User: What surface does this minibinder cover on its target, bacterial 3-hydroxydecanoyl-[acyl-carrier-protein] dehydratase?
Target: MKLAGNQLNLVDEVHLSPSVGSHGKGYAYGKRIVDPKDWFFPCHFHQDPVMPGSLGVEAILQALQVFCLDQKLGDSFSNPRFRPSLSQTRWKYRGQIIPTTGMMQLELHVSKIEKQDHQLMLVADASLWRDELRIYEVQDISLVIEEA
Starting binder: MTDEELTERLERKAEAFEEFLAEFLPDDEGQRDLLLALELVADLYEEIGKTAKEILAFIHEHYPGGRFTTKYLDVRVVEDDDGYFDIFITPKR

Predicted starting complex, target first:
């Protein structure tokens, strides 16, 4: 099983702590050293170099996928794959990653891991920072592991 | 900038981003739809300014109730407690 969207290369490192976090069901911390020449600055707008805001959410999802891989949550499937699923997600958006950013950081706290028929669903709360400023707060972002 | 000019700019941004997503996330239409939905709100933040009040005024004028839909999602935008905005994303039935 491999990361969906792995070619996007949004996080440099992900650090995992199973069985902890605000819900006691897992924690992940991710970071990226931001470079003014990062690939995502020109792909969004030619003359308006910001990271597309949705890619910050994708970075959170990639970190959640890494947690799932580390915890071997796909092992009960013959040919598992990831699919993002939002049952009811709240996103507080307050800012952008810009070329002068030093570091983008994210963290997630797994709140639920549930089997649903032939799928495994994870739910988490997350945050994303531009340096020391929290620019995202996300509640109930979800990810599904399903049979391919 | 007029509302028509803003709408046209937002549509161009969405088209460009959709082309990017099709190249880099070809296997998951639902994931692309999610990112496009979220990007609309992020683009409004960028174009209109940094206050939720201004963004919500535009959204409510062009999307009644602060709501819009995509292929898979229902999206609602409201002002939060701190003068920013909350985005609620729900799968369509």
């Amino acid at each position: 099983m491999k990361l969906a969207g792995n070619q996007l290369n949004l996080v440099d490192e992900v650090h995992l702590s199973p069985s902890v976090g605000s819900h006691g069901k897992g924690y992940a911390y991710g970071k990226r050293i931001v470079d003014p020449k990062d690939w995502f600055f020109p792909c969004h707008f030619h003359q308006d170099p910001v990271m597309p805001g949705s890619l910050g959410v994708e970075a959170i999802l990639q970190a959640l996928q890494v947690f799932c891989l580390d915890q071997k949550l796909g092992d009960s499937f013959s040919n598992p794959r990831f699919r993002p699923s939002l049952s009811q997600t709240r996103w507080k958006y307050r800012g952008q990653i810009i070329p002068t950013t030093g570091m983008m950081q994210l963290e997630l706290h797994v709140s639920k891991i549930e089997k649903q028929d032939h799928q495994l669903m994870l739910v988490a709360d997350a945050s994303l920072w531009r340096d020391e400023l929290r620019i995202y707060e996300v509640q109930d972002i979800s990810l599904v592991i399903e049979e391919a | 900038m007029t509302d028509e000019e803003l709408t046209e700019r937002l549509e161009r941004k969405a088209e460009a981003f959709e082309e990017f997503l099709a190249e880099f996330l070809p296997d998951d239409e639902g994931q692309r739809d999610l990112l496009l939905a979220l990007e609309l709100v992020a683009d409004l933040y960028e174009e209109i300014g940094k206050t939720a009040k201004e963004i919500l005024a535009f959204i409510h004028e062009h999307y009644p109730g602060g709501r819009f839909t995509t292929k898979y999602l229902d999206v609602r935008v409201v002002e939060d407690d701190d003068g920013y905005f909350d985005i609620f994303i729900t799968p369509k039935r």

Reply: It covers an exposed strand, target T89 to Y93, the helix beginning at G53, and neighboring loops. The binder lays its third strand along the target's and brings two helices against the rest. All structures and binding effects here are computed, and only experiments could confirm them.

User: Taking the starting binder as the reference, would F85->N be a step backward?

Reply: No, the prediction is more like standing still. Binder F85, in the third strand, rests against target Y93, while asparagine only grazes W91 and K92. That aromatic contact seems dispensable. The reference stays.

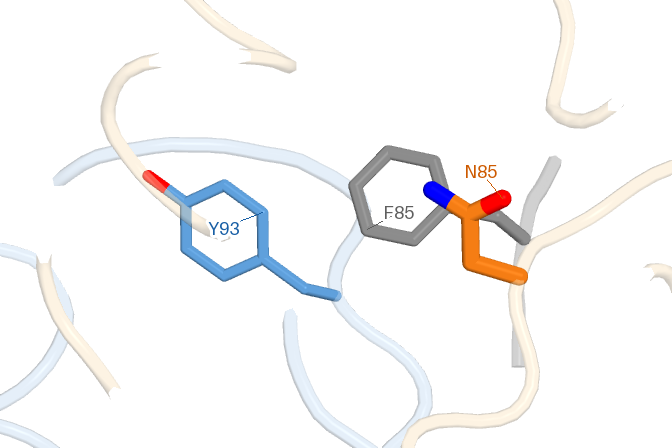
F85->N near target Y93, with the old side chain gray, the new one orange and target residues blue. Throughout, dashed lines are the polar contacts of just the one model drawn; the text follows the consensus of the predictions, so the two can differ.

User: Assess whether E39->K damages binding.

Reply: It does; predicted binding suffers, and the change is dropped. From the second helix, binder E39 hydrogen-bonds to the target's H44 and S54 side chains and the G53 and S54 backbone. Lysine yields no reliable pose. A helix's first turn offers hydrogen-bond donors, which probably suit an acceptor better than an amine.

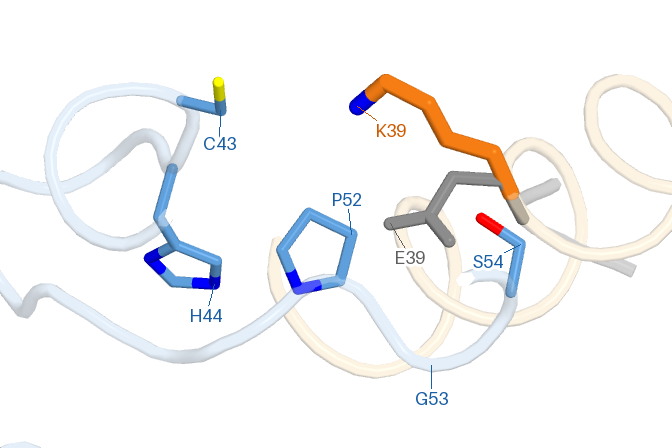
E39->K beside target H44, G53 and S54.

User: Is binding preserved, improved, or reduced following L73->V?

Reply: Improved, in the prediction, so this becomes the reference. Neither residue at this second-strand position keeps steady contact with the target. Elsewhere, binder E46 gains target Q96 and binder L35 loses target E58. Valine generally favors strands, but the contacts leave the gain unexplained.

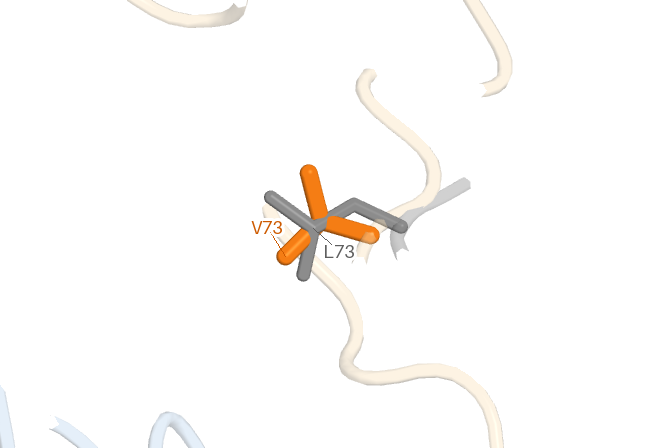
L73->V, with no target residue close enough to draw.

User: Do F17->L, L34->I and E39->Q together give a gain of affinity?

Reply: No, they reduce predicted affinity and are discarded. In the first helix, L17 keeps target P52 but loses L55. In the second, I34 loses target L86 and scarcely reaches P84, while Q39 holds G53 and S54 but releases H44. Thinner hydrophobic packing may matter, though this round cannot separate the changes.

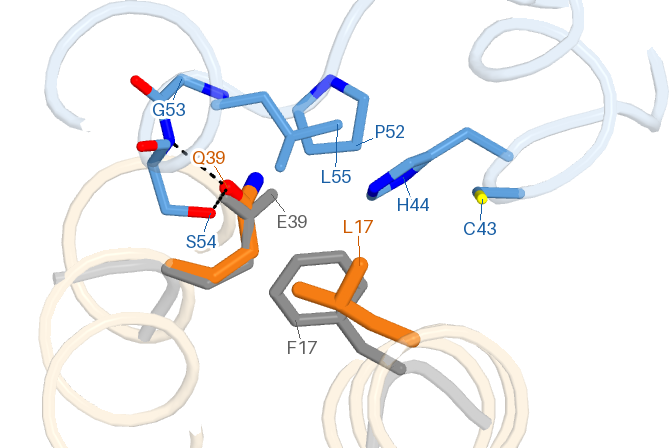
E39->Q and F17->L near target H44, P52, S54 and L55.

User: Is binding impaired by L38->N, E39->K and Y84->D together?

Reply: Yes, the prediction is severely impaired, so the reference stands. Binder L38 normally nestles against target S54, V57 and W91, and binder Y84 against R94. None of the new residues can be placed with confidence. Asparagine plausibly suits that greasy patch poorly, but K39 is already unfavorable alone, and the other changes cannot be judged individually.

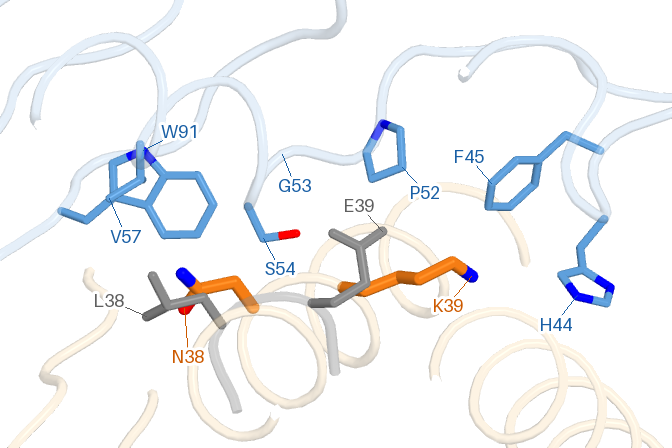
E39->K and L38->N near target H44, S54, V57 and W91.

User: Choose one label for F20->Y: beneficial, detrimental, or neutral.

Reply: Detrimental, as modelled, so F20 stays. This first-helix ring lies against target W39 and C43; tyrosine keeps both and adds P42. Its hydroxyl finds no hydrogen bond with the target, so burying it may cost more than the added contact earns.

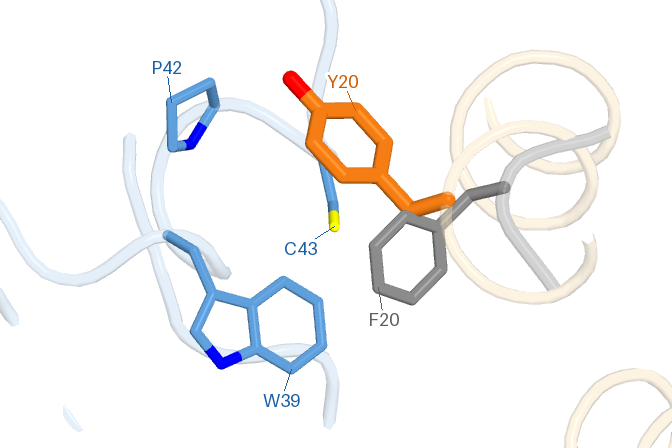
F20->Y against target W39, P42 and C43.

User: Would combining F17->Y, E39->Q and D86->S be a step backward?

Reply: No, predicted binding roughly stands still, as does the reference. Binder Y17 trades target L55 for C43 and a hydrogen bond to S54. Q39 again lets go of target H44. In the third strand, S86 loses the salt bridge to target R90, while binder D80 picks one up there, leaving R94. Gains and losses may cancel.

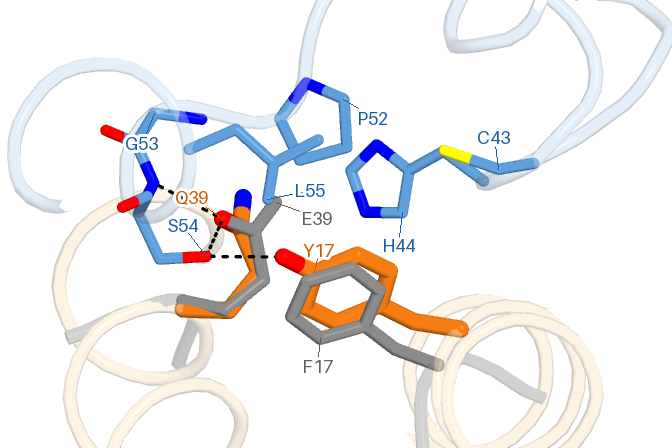
E39->Q and F17->Y near target C43, H44, P52, S54 and L55.

User: Assess whether D43->K damages binding.

Reply: It does; predicted binding suffers badly, and D43 is retained. In the reference, this second-helix aspartate only brushes target H44. Lysine brushes F45 instead, and binder E39 loses its hydrogen bond to H44. The charge reversal may disturb the polar network around that histidine.

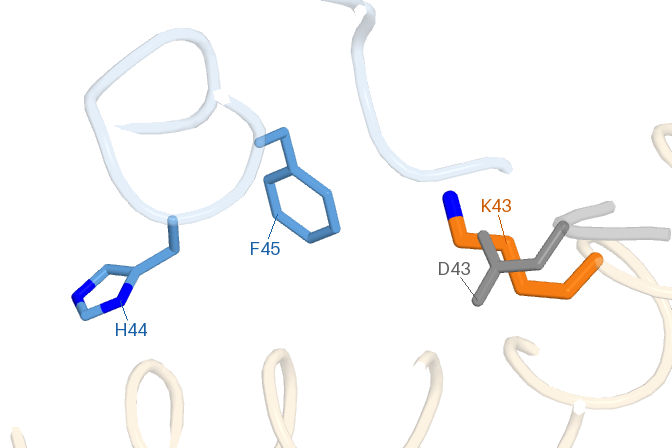
D43->K near target H44 and F45.

User: Is binding preserved, improved, or reduced following Y84->P?

Reply: Reduced, by the prediction, so it is left behind. Both side chains touch target R94, so the contacts say little. Proline lacks a backbone NH and restricts the chain, which may strain the start of the binder's third strand.

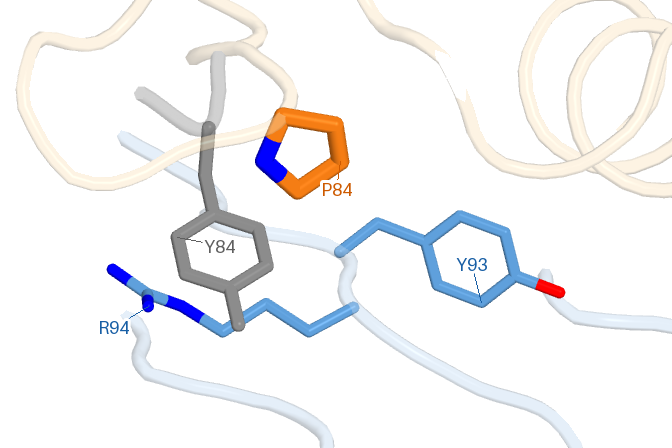
Y84->P beside target Y93 and R94.

User: Do Q31->K, L44->V and I89->V together give a gain of affinity?

Reply: Yes, predicted affinity improves greatly, making this the reference. At second-helix position 31, a hydrogen bond to target E58 becomes a salt bridge. Position 44 has no lasting target contact either way. V89 keeps its backbone pairing with target T89 but loses the packing. Binder D43 also bonds to target H44, and binder Y45 gains G95 and Q96. The charge pairing is an attractive explanation, but no change is isolated.

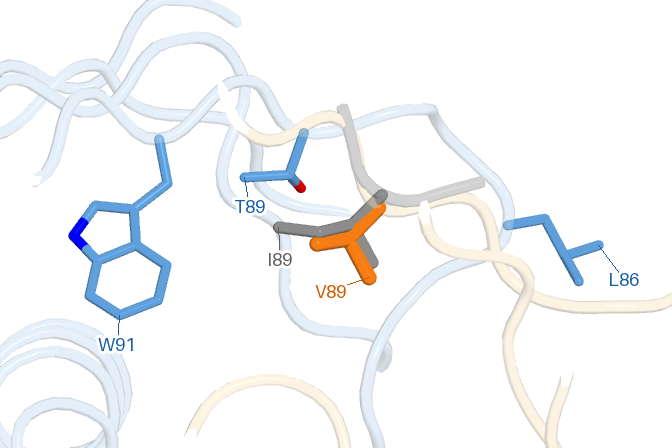
I89->V near target L86, T89 and W91.

User: Is binding impaired by Y84->D alone?

Reply: Not at all; predicted binding is enhanced, and the reference now carries it. Aspartate keeps tyrosine's contact with target R94 and adds a salt bridge, which probably explains the gain. Its earlier appearance alongside N38 and K39 shows how a combination can hide a useful change.

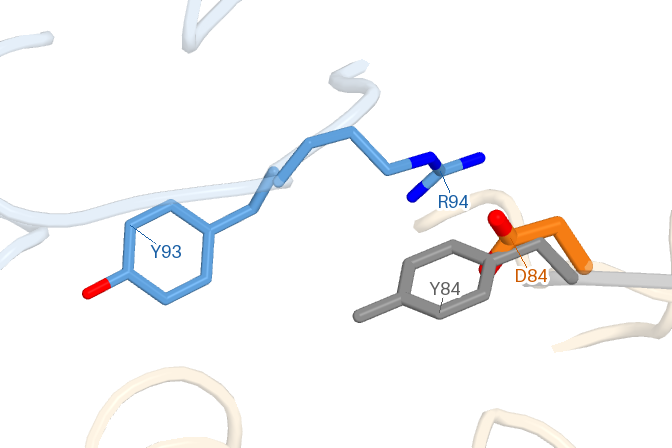
Y84->D beside target Y93 and R94.

User: Choose one label for L38->W with F85->E and F88->H: beneficial, detrimental, or neutral.

Reply: Strongly detrimental in the prediction, so none is kept. W38 retains leucine's partners and reaches target T89. E85 loses a backbone hydrogen bond to target R94, while H88 still touches Q88 and R90. Binder Y45 also loses its bond to the R94 backbone. Tryptophan's bulk might displace the helix, but the cause is unresolved.

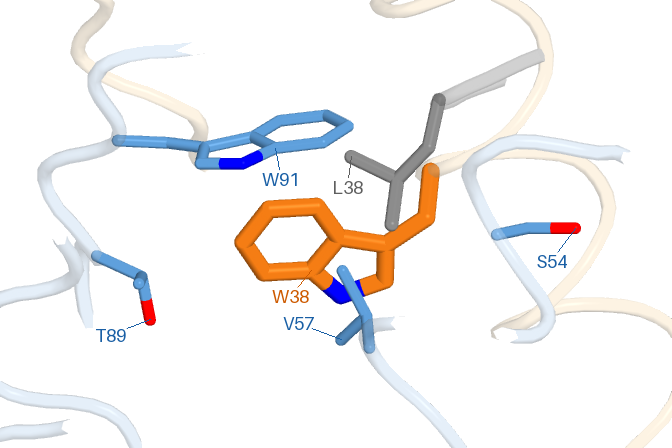
L38->W against target S54, V57, T89 and W91.

User: Would F24->L, Y45->F and D86->E together be a step backward?

Reply: Yes, predicted binding worsens sharply, and the reference holds. First-helix L24 packs against target L8 and W39, where phenylalanine makes only glancing contacts. Without a hydroxyl, second-helix F45 loses the hydrogen bonds to the target's R94 and G95 backbone. E86 swaps salt bridges with target K92 and R94 for one with R90. Weaker anchoring around R94 is plausible, though no single change can be blamed.

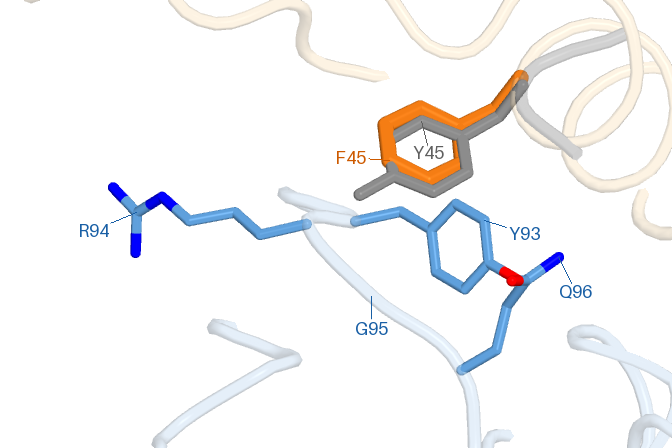
Y45->F beside target Y93, R94, G95 and Q96.

User: Assess whether L25->F damages binding.

Reply: It doesn't; predicted binding is stable, and the reference is unchanged. This binder loop residue keeps target L8 and, as phenylalanine, also reaches E58. There seems to be room for a ring but no clear reward.

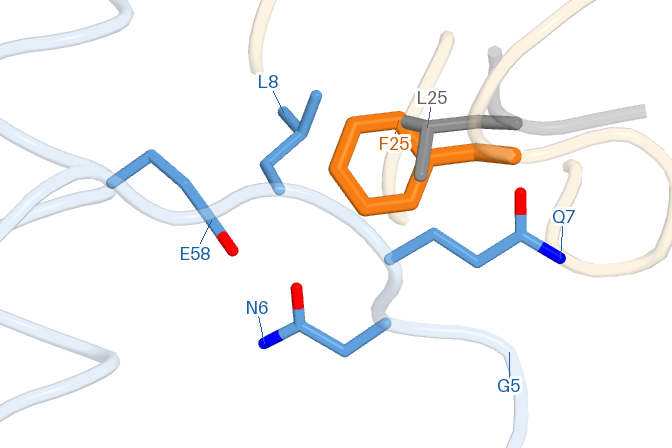
L25->F near target L8 and E58.

User: Is binding preserved, improved, or reduced following E39->Q alone?

Reply: Preserved, as computed, so the reference keeps E39. Glutamine loses target H44 but maintains the hydrogen bonds to G53 and S54, suggesting that accepting those matters more than charge. That points toward L17 or I34 as the cause of the earlier loss, though the background differs.

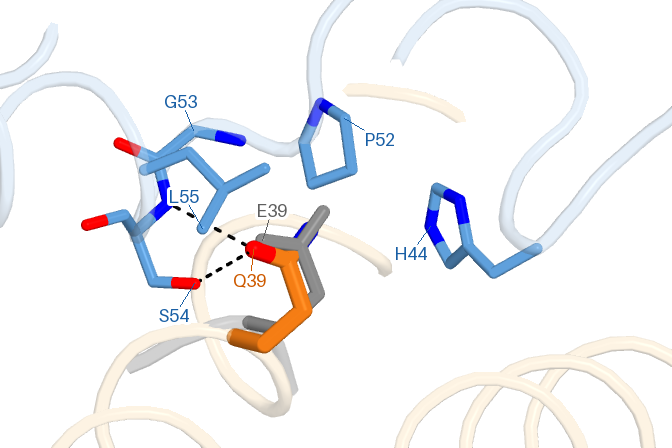
E39->Q beside target H44, G53 and S54.

User: Which design is best overall?

Reply: The one carrying Q31->K, L44->V, L73->V, Y84->D and I89->V. It is predicted to bind far better than the start, with a confidently modelled interface.
Final binder: MTDEELTERLERKAEAFEEFLAEFLPDDEGKRDLLLALELVADVYEEIGKTAKEILAFIHEHYPGGRFTTKYVDVRVVEDDDGDFDIFVTPKR

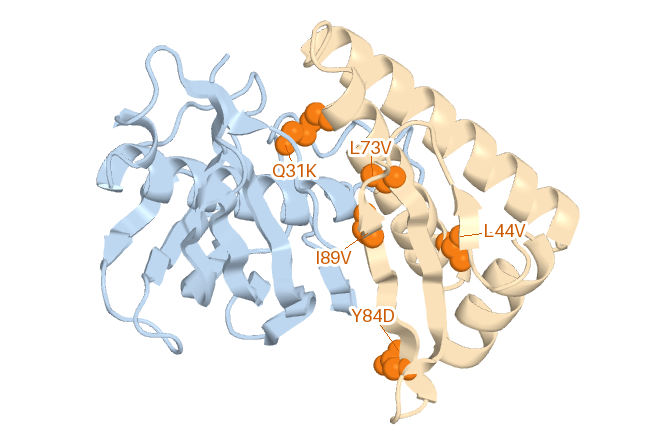
The final complex, with the target pale blue, the binder pale orange and changed side chains as orange spheres.

User: What does this target want from a binder?

Reply: The predictions favor a strand paired through binder positions 87 and 89 with target W91 and T89, and acidic residues at 80, 84 and 86 facing target K92 and R94. Of these acids, D84 has the clearest support. At 39, they favor glutamate or glutamine to accept hydrogen bonds from target G53 and S54, with D43 nearby at target H44. Hydrophobic packing comes from binder F17 on target P52 and L55, F20 on W39 and C43, and L38 on V57 and W91.

Binder K31 facing target E58 and Y45 bonding to the R94 and G95 backbone also look favorable, although that evidence, as for F17 and L38, comes from combined changes. Positions 25 and 85 show some tolerance. The predictions argue against lysine at 39 or 43, tyrosine at 20 and proline at 84.